The target is a DUF1508 domain-containing protein from an Actinomycetes bacterium, or possibly one domain of it.

Target sequence: MRILIDRDSNGHYRWRLVRRTPHGADVLARGVRGYPDERSCQDAAGLVGRASGEAMLIVQRSDGHWQWAISGPDGERLAESPAIFTDAAACGRALEDLRRASNGARTG

The binder is an antibody Fv, numbered sequentially along each chain.

Starting design: VH: QVQLVQSGAEVKKPGSSVKVSCKASGGSSSNYYFSWVRQAPGQGLEWMGGIRTRYGTANYAQKFQGRVTITADESTSTAYMELSSLRSEDTAVYYCARIYSFAFYALDIWGQGTMVTVSS VL: DIQMTQSPSTLSASVGDRVTITCRASRDTQGLVAWYQQKPGKAPKLLIYLADVLESGVPSRFSGSGSGTEFTLTISSLQPDDFATYYCQQGNPNYHFTFGGGTKVEIK

Co-folded model of the target and the binder:
Amino acid sequence: MRILIDRDSNGHYRWRLVRRTPHGADVLARGVRGYPDERSCQDAAGLVGRASGEAMLIVQRSDGHWQWAISGPDGERLAESPAIFTDAAACGRALEDLRRASNGARTG
Amino acid sequence: QVQLVQSGAEVKKPGSSVKVSCKASGGSSSNYYFSWVRQAPGQGLEWMGGIRTRYGTANYAQKFQGRVTITADESTSTAYMELSSLRSEDTAVYYCARIYSFAFYALDIWGQGTMVTVSS
Amino acid sequence: DIQMTQSPSTLSASVGDRVTITCRASRDTQGLVAWYQQKPGKAPKLLIYLADVLESGVPSRFSGSGSGTEFTLTISSLQPDDFATYYCQQGNPNYHFTFGGGTKVEIK
Repeated sequence: MRILIDRDSNGHYRWRLVRRTPHGADVLARGVRGYPDERSCQDAAGLVGRASGEAMLIVQRSDGHWQWAISGPDGERLAESPAIFTDAAACGRALEDLRRASNGARTG
Repeated sequence: QVQLVQSGAEVKKPGSSVKVSCKASGGSSSNYYFSWVRQAPGQGLEWMGGIRTRYGTANYAQKFQGRVTITADESTSTAYMELSSLRSEDTAVYYCARIYSFAFYALDIWGQGTMVTVSS
Repeated sequence: DIQMTQSPSTLSASVGDRVTITCRASRDTQGLVAWYQQKPGKAPKLLIYLADVLESGVPSRFSGSGSGTEFTLTISSLQPDDFATYYCQQGNPNYHFTFGGGTKVEIK
């Protein structure tokens, strides 16, 4: 897995977490806000791999589909799923798969 | 490694109240969802309610609404369950348990249990 | 609240047997179903969550399946350590948690 950082037209940095596949690259997670410099964006993306379980949640959208999110220490949204899901378990499983792949040795 | 440590066993008279504590230790976070689950001798598991420590809002099973009060102290990572108007049918082991994540709603870590005996 | 109907209530089996336990929900659980093992005098232990995700450290002979309202716990080859009582639990965020009535797996 790799972190890709892009600069937007306002000079802010945004991150995506990607995995290469035989068919290209899958976006596994994305940052929900912009950062003033590349280092702070990189640090924010690194926090996703270290997120504790209580920072992880699933949200049912108004259309009835599900999306996962990761909250920061102050309750702000730091990350979200790029895809939406038809049921809660599929959404939770996608987040759990990402957590295990990002930090398979993480405890707690 | 996170552990949940509960207060010790209690013997109570009918009509009294009991308050059981559950402290989380060994983790890096204090913001948990704690659940309380009881088990009468020879019986199954019964969810009583739970609380998210950050927001302090408790949620109760309908059977226990009005008799149970669940509170939390985020600064000490401790949850409390108080059951009032005790009857002999309330004799049970009372467990606290943690939801690891609000994405999974499964109880991944359990306390050792607190035996509460209600007898005259 | 969602009722969870677990069957059978008691099951006699021998070491090496394939064991199947079923849990039915009164309404759609969104797949947020967990399975627990409990031995006498001990707290329950999480085996499976999100219907089919195996908890870390749980032997691979345990598996879960199901969606919607019907869920199954399977032990592919029963071992002596597996004689215990098993509970399903639903935790759909829109409803309170509920447990199945339990299945005691006994030596034949």

The site spans helices, strands and loops. Initially, the heavy chain meets target Gly53, Glu54, Met56, Leu57, Gly92 and Glu96, while the light chain covers target Trp66 and the largely helical stretch from Asp87 to Arg100. All structures and outcomes here are computed, not measured. Each candidate is made from the incumbent, the best design so far.

## Candidate 1

Heavy Ser29 hydrogen-bonds to target Glu54, and heavy Ser101 to the backbone of target Gly53 and Met56. What is the binding consequence of heavy S29R with heavy S101D?

Greatly reduced binding is predicted, with no reliable pose. Aspartate may sit poorly against backbone carbonyls, though either mutation could be responsible.

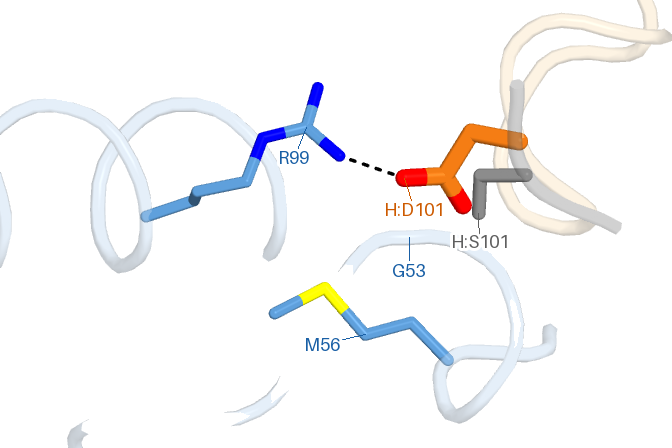
Heavy S101D is shown with the old side chain gray, the new one orange, and target Gly53, Met56 and Arg99 blue. Throughout, dashed lines are the polar contacts of just the one model drawn; the discussion ignores those that don't recur across predictions.

## Candidate 2

Light Tyr49, in the framework, rests on target Glu96 and hydrogen-bonds to it and Arg100. Does binding get worse or better with light Y49V?

Much worse, the prediction says, and no convincing complex forms. Valine probably lacks both the reach and the hydroxyl to bridge these charged residues.

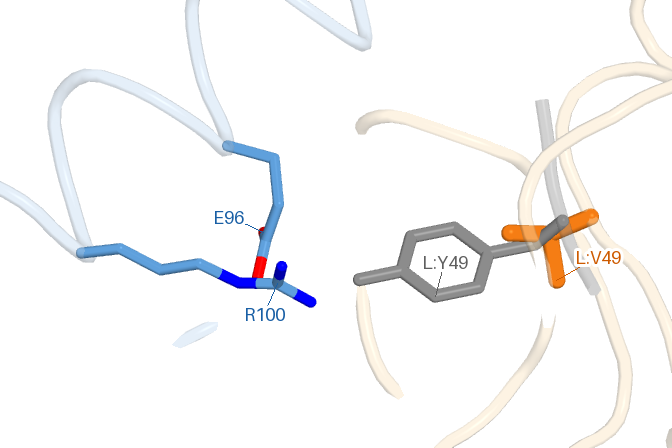
Light Y49V is shown with target Glu96 and Arg100.

## Candidate 3

Light Leu32 touches target Ala88, while light Leu50 lies against target Gly92 and makes a backbone hydrogen bond to Arg93. Would light L32P with light L50N be preferred over the incumbent?

No, the incumbent is predicted to bind far better, and the candidate cannot be placed confidently. Proline may distort CDR-L1, or polar asparagine may pack poorly against the helix.

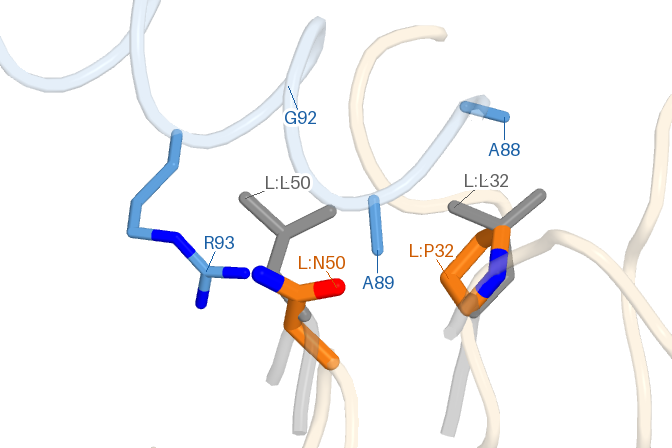
Light L32P and L50N appear with target Ala88, Ala89, Gly92 and Arg93.

## Candidate 4

Heavy Arg54 in CDR-H2 grazes target Pro73, and light Gly31 in CDR-L1 grazes target Ala89. What do heavy R54P and light G31L do to affinity?

They sharply reduce predicted affinity and leave the pose uncertain. Leucine may crowd the helix, or proline may reshape its loop.

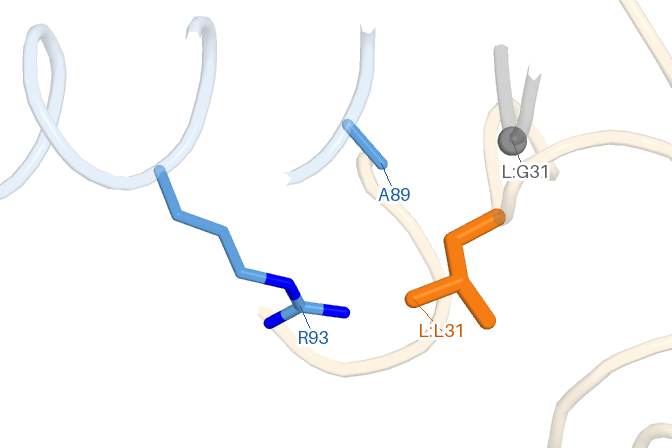
Light G31L is shown with target Ala89 and Arg93.

## Candidate 5

Light Asp52 in CDR-L2 forms a salt bridge with target Arg93. Does light D52S favour binding or disfavour it?

It favours modelled binding, and this candidate becomes the incumbent. Serine only brushes target Arg93, while light Leu32 gains packing against target Ile58. Perhaps the salt bridge does not repay the cost of stripping water from aspartate.

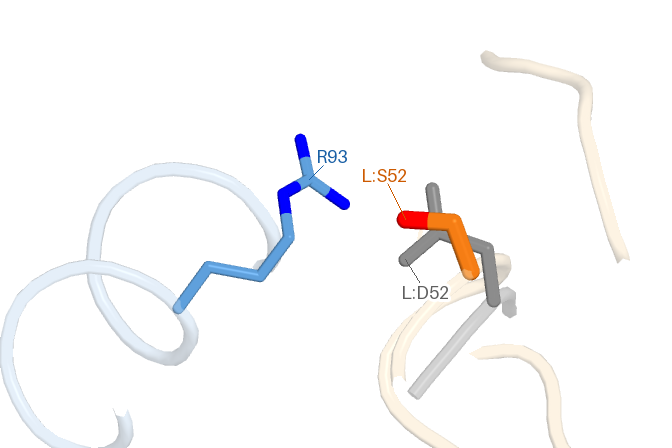
Light D52S appears beside target Arg93.

## Candidate 6

In CDR-H3, heavy Ile99 has no lasting target contact, and heavy Tyr105 rests against target Ile58. Is heavy I99L with heavy Y105F a downgrade?

No, it is a predicted upgrade, and both mutations are kept. Phenylalanine retains the contact, light Asn94 gains a hydrogen bond to target Gln60, and light Leu32 leaves target Ile58. A ring without a hydroxyl may suit isoleucine better, but neither mutation is tested alone.

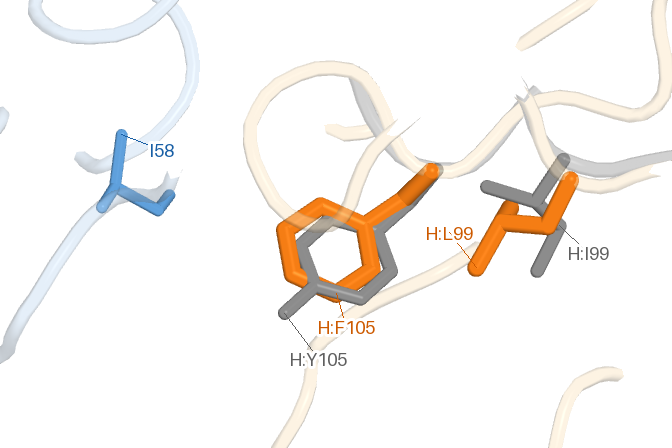
Heavy Y105F and I99L are shown with target Ile58.

## Candidate 7

Heavy Ser28 in CDR-H1 just reaches target Gly108. Would heavy S28T be preferred for engaging the target?

No, predicted binding is about the same, so the incumbent stays. Threonine makes the same glancing contact, presumably too peripheral for an extra methyl to matter.

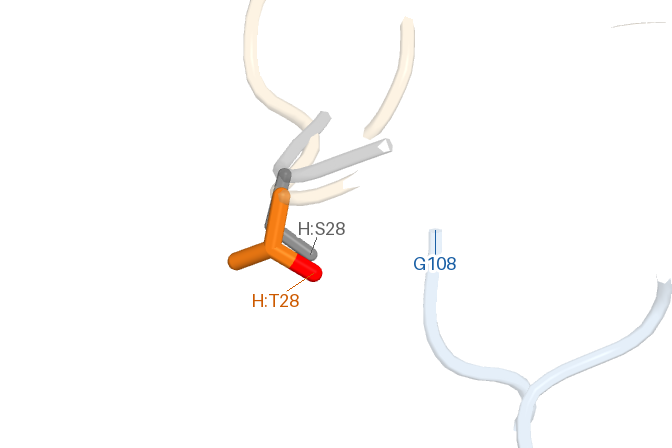
Heavy S28T appears beside target Gly108.

## Candidate 8

Heavy Arg52 in CDR-H2 skims target Glu54, and heavy Ala103 in CDR-H3 nestles against target Met56 and Leu57. What do heavy R52N and A103T do to affinity?

They are expected to lower it greatly. Asparagine makes no steady contact, while threonine additionally reaches target Ile58 and Leu95. Packing on target Arg106 grows, but hydrogen bonds vanish between heavy Ser29 and target Glu54, and between the backbones of heavy Phe102 and target Ile58. The branched threonine may push the loop off the strand.

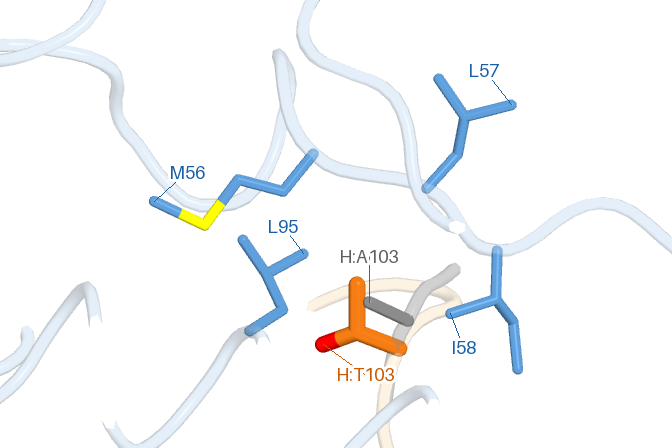
Heavy A103T is shown with target Met56, Leu57, Ile58 and Leu95.

## Candidate 9

Neither light Thr29 in CDR-L1 nor light Tyr95 in CDR-L3 steadily touches the target. Do light T29V and Y95L favour binding or disfavour it?

They favour it in the prediction, and both join the incumbent. Neither new residue makes steady contact, but heavy Tyr100 gains a backbone hydrogen bond with target Glu54 and packing on Arg99, and heavy Phe102 meets target Glu54. Heavy Ala103 loses target Met56, and light Asn94 loses target Gln60. The benefit seems indirect, perhaps through loop positioning.

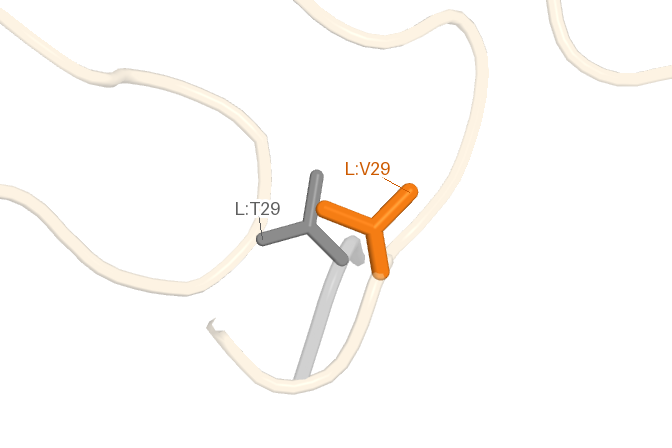
Light T29V is shown with no target residue near enough to draw.

## Candidate 10

Heavy Arg54 now hydrogen-bonds to the backbone of target Pro73, and light Gly31 still grazes target Ala89. Should heavy R54I with light G31E count as a downgrade?

Yes, a large predicted one, without a dependable pose. Isoleucine's side chain cannot make that hydrogen bond, and light position 31 may lack room for glutamate.

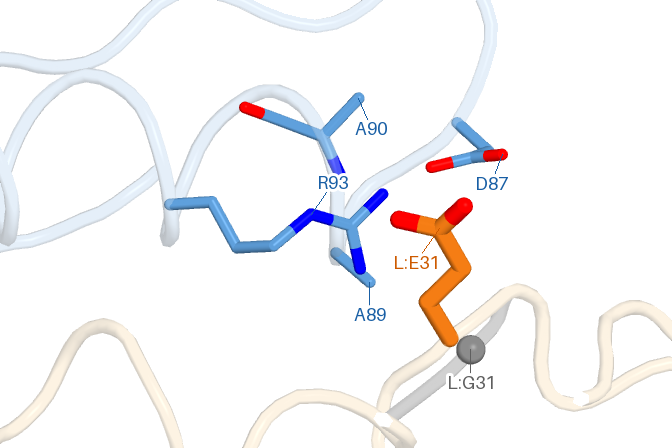
Light G31E, laid onto the earlier design's pose, appears with target Asp87, Ala89, Ala90 and Arg93.

## Candidate 11

Light Leu50 in CDR-L2 lies across target Ala89, Gly92 and Arg93. What is the binding consequence of light L50W?

Computed binding is much weaker. Tryptophan keeps those contacts and adds target Glu96, and heavy Ser101 gains target Met56. However, heavy Phe104 loses target Glu96, heavy Tyr100 loses target Arg99, and light Gln30 loses its hydrogen bond to target Ala88. The large ring probably displaces its neighbours.

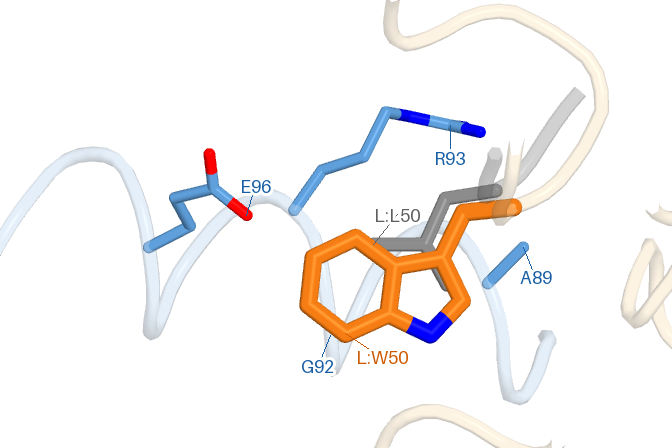
Light L50W is shown with target Ala89, Gly92, Arg93 and Glu96.

## Candidate 12

Heavy Ser101 sits against target Gly53, and light Gly31 lightly touches target Ala89. Does binding get worse or better with heavy S101T and light G31D?

Far worse is the prediction, and no trustworthy pose emerges. Both mutations add bulk where space may be tight, so either could be the cause.

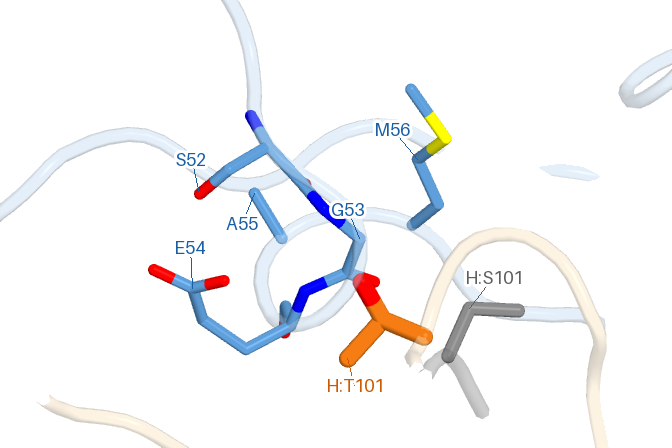
Heavy S101T, laid onto the earlier design's pose, appears with target Ser52 through Met56.

## Candidate 13

Heavy Ile109 in CDR-H3 has marginal contact with target Thr107, as light Ser52 does with target Arg93. Would heavy I109Q with light S52W be preferred?

No, modelled binding is similar, and the incumbent remains. Glutamine makes no steady contact, while tryptophan packs against target Arg93. Heavy Tyr100 trades target Arg99 for Thr107, and some packing on target Leu57 and Ile58 disappears. Gains and losses plausibly cancel.

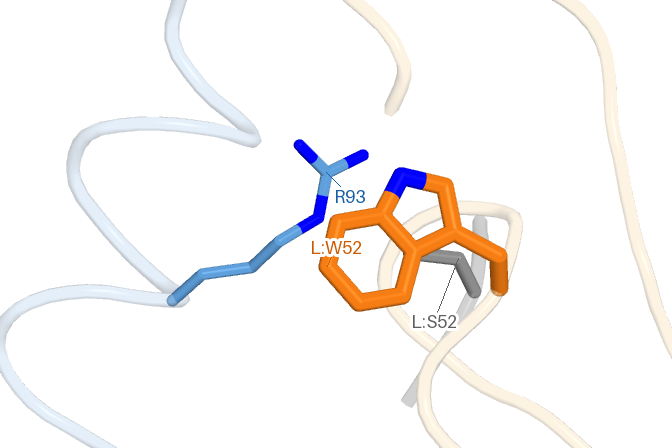
Light S52W appears beside target Arg93.

## Candidate 14

Heavy Ala103 touches target Leu57, and light Leu50 covers target Ala89, Gly92 and Arg93. What do heavy A103V and light L50Y do to affinity?

Predicted affinity falls steeply, and the pose is unresolved. Crowding is plausible at either position, consistent with the earlier threonine and tryptophan.

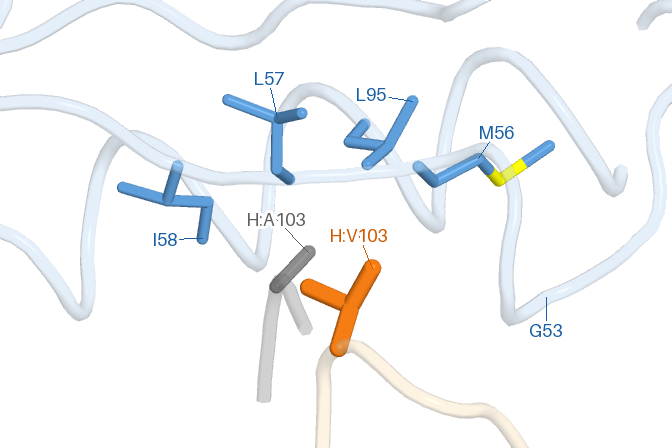
Heavy A103V is shown with target Gly53, Met56, Leu57, Ile58 and Leu95.

## Candidate 15

Heavy Tyr100 packs against target Gly53, Arg99 and Arg106 and hydrogen-bonds to the target backbone at Gly53 and Glu54. Heavy Ser101 also touches target Gly53. Do heavy Y100R and S101L favour binding or disfavour it?

They strongly disfavour computed binding. Arginine forms a salt bridge with target Glu96 but approaches the positive Arg99 and Arg100, while leucine touches target Gly53 and Arg99. Heavy Phe102 loses its hold on target Met56, Leu57 and Ile58. Repulsion, bulk or both may unseat the loop.

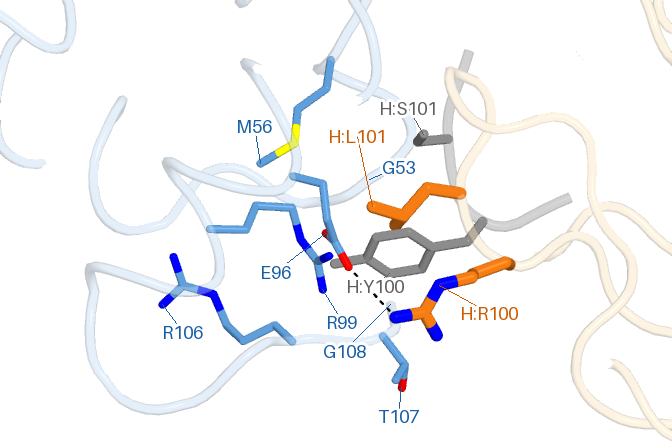
Heavy Y100R and S101L appear with target Gly53, Met56, Glu96, Arg99 and Arg106 through Gly108.

## Candidate 16

Heavy Phe104 in CDR-H3 leans on target Glu96. Is heavy F104W a downgrade?

No, it is essentially a lateral move in predicted binding, and the incumbent stays. Tryptophan hydrogen-bonds to target Glu96 and touches Arg106, but heavy Asn31 loses target Glu54 and heavy Tyr100 loses target Arg99, apparently an even trade.

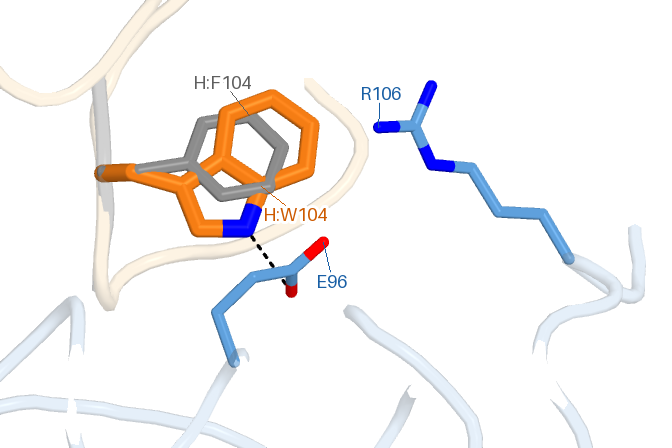
Heavy F104W is shown with target Glu96 and Arg106.

## What the predictions favour

The best design carries heavy I99L and Y105F with light T29V, D52S and Y95L. It has a confidently modelled interface and is predicted to bind far better than the start.

Final design: VH: QVQLVQSGAEVKKPGSSVKVSCKASGGSSSNYYFSWVRQAPGQGLEWMGGIRTRYGTANYAQKFQGRVTITADESTSTAYMELSSLRSEDTAVYYCARLYSFAFFALDIWGQGTMVTVSS VL: DIQMTQSPSTLSASVGDRVTITCRASRDVQGLVAWYQQKPGKAPKLLIYLASVLESGVPSRFSGSGSGTEFTLTISSLQPDDFATYYCQQGNPNLHFTFGGGTKVEIK

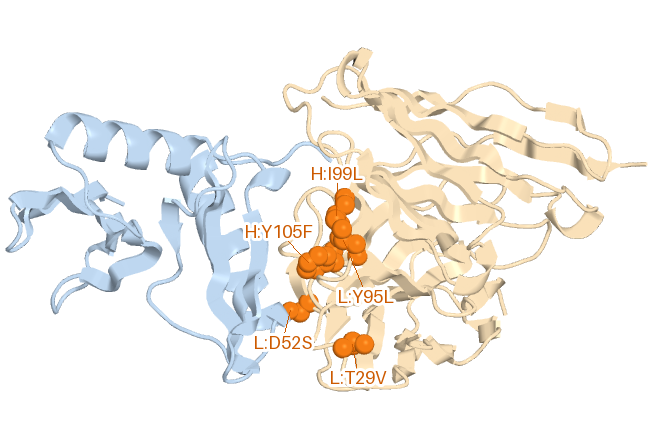
The final complex shows the target in pale blue, the binder in pale orange, and side chains changed from the start as orange spheres.

The predictions favour a CDR-H3 lying closely along the target strand, with heavy Phe102 pairing its backbone with target Met56 and Ile58. Aromatic side chains at heavy 100, 102, 104 and 105 supply packing, while small ones appear preferable at heavy 101 and 103. On the light chain, Gln30 engages target Trp66 and the start of the helix, Leu50 fits over target Gly92, and Tyr49 bridges target Glu96 and Arg100. Light 52 does better with neutral serine than with aspartate, and aliphatic residues at light 29 and 95 help when introduced together.

The predictions argue against shortening light Tyr49 or enlarging light Leu50. On the weaker evidence of paired mutations, they also discourage replacing light Gly31 or heavy Arg54, enlarging heavy 101 or 103, introducing loop prolines, and placing positive charge at heavy 100. An added contact is no predicted advantage when it disturbs the fit along the strand or helix.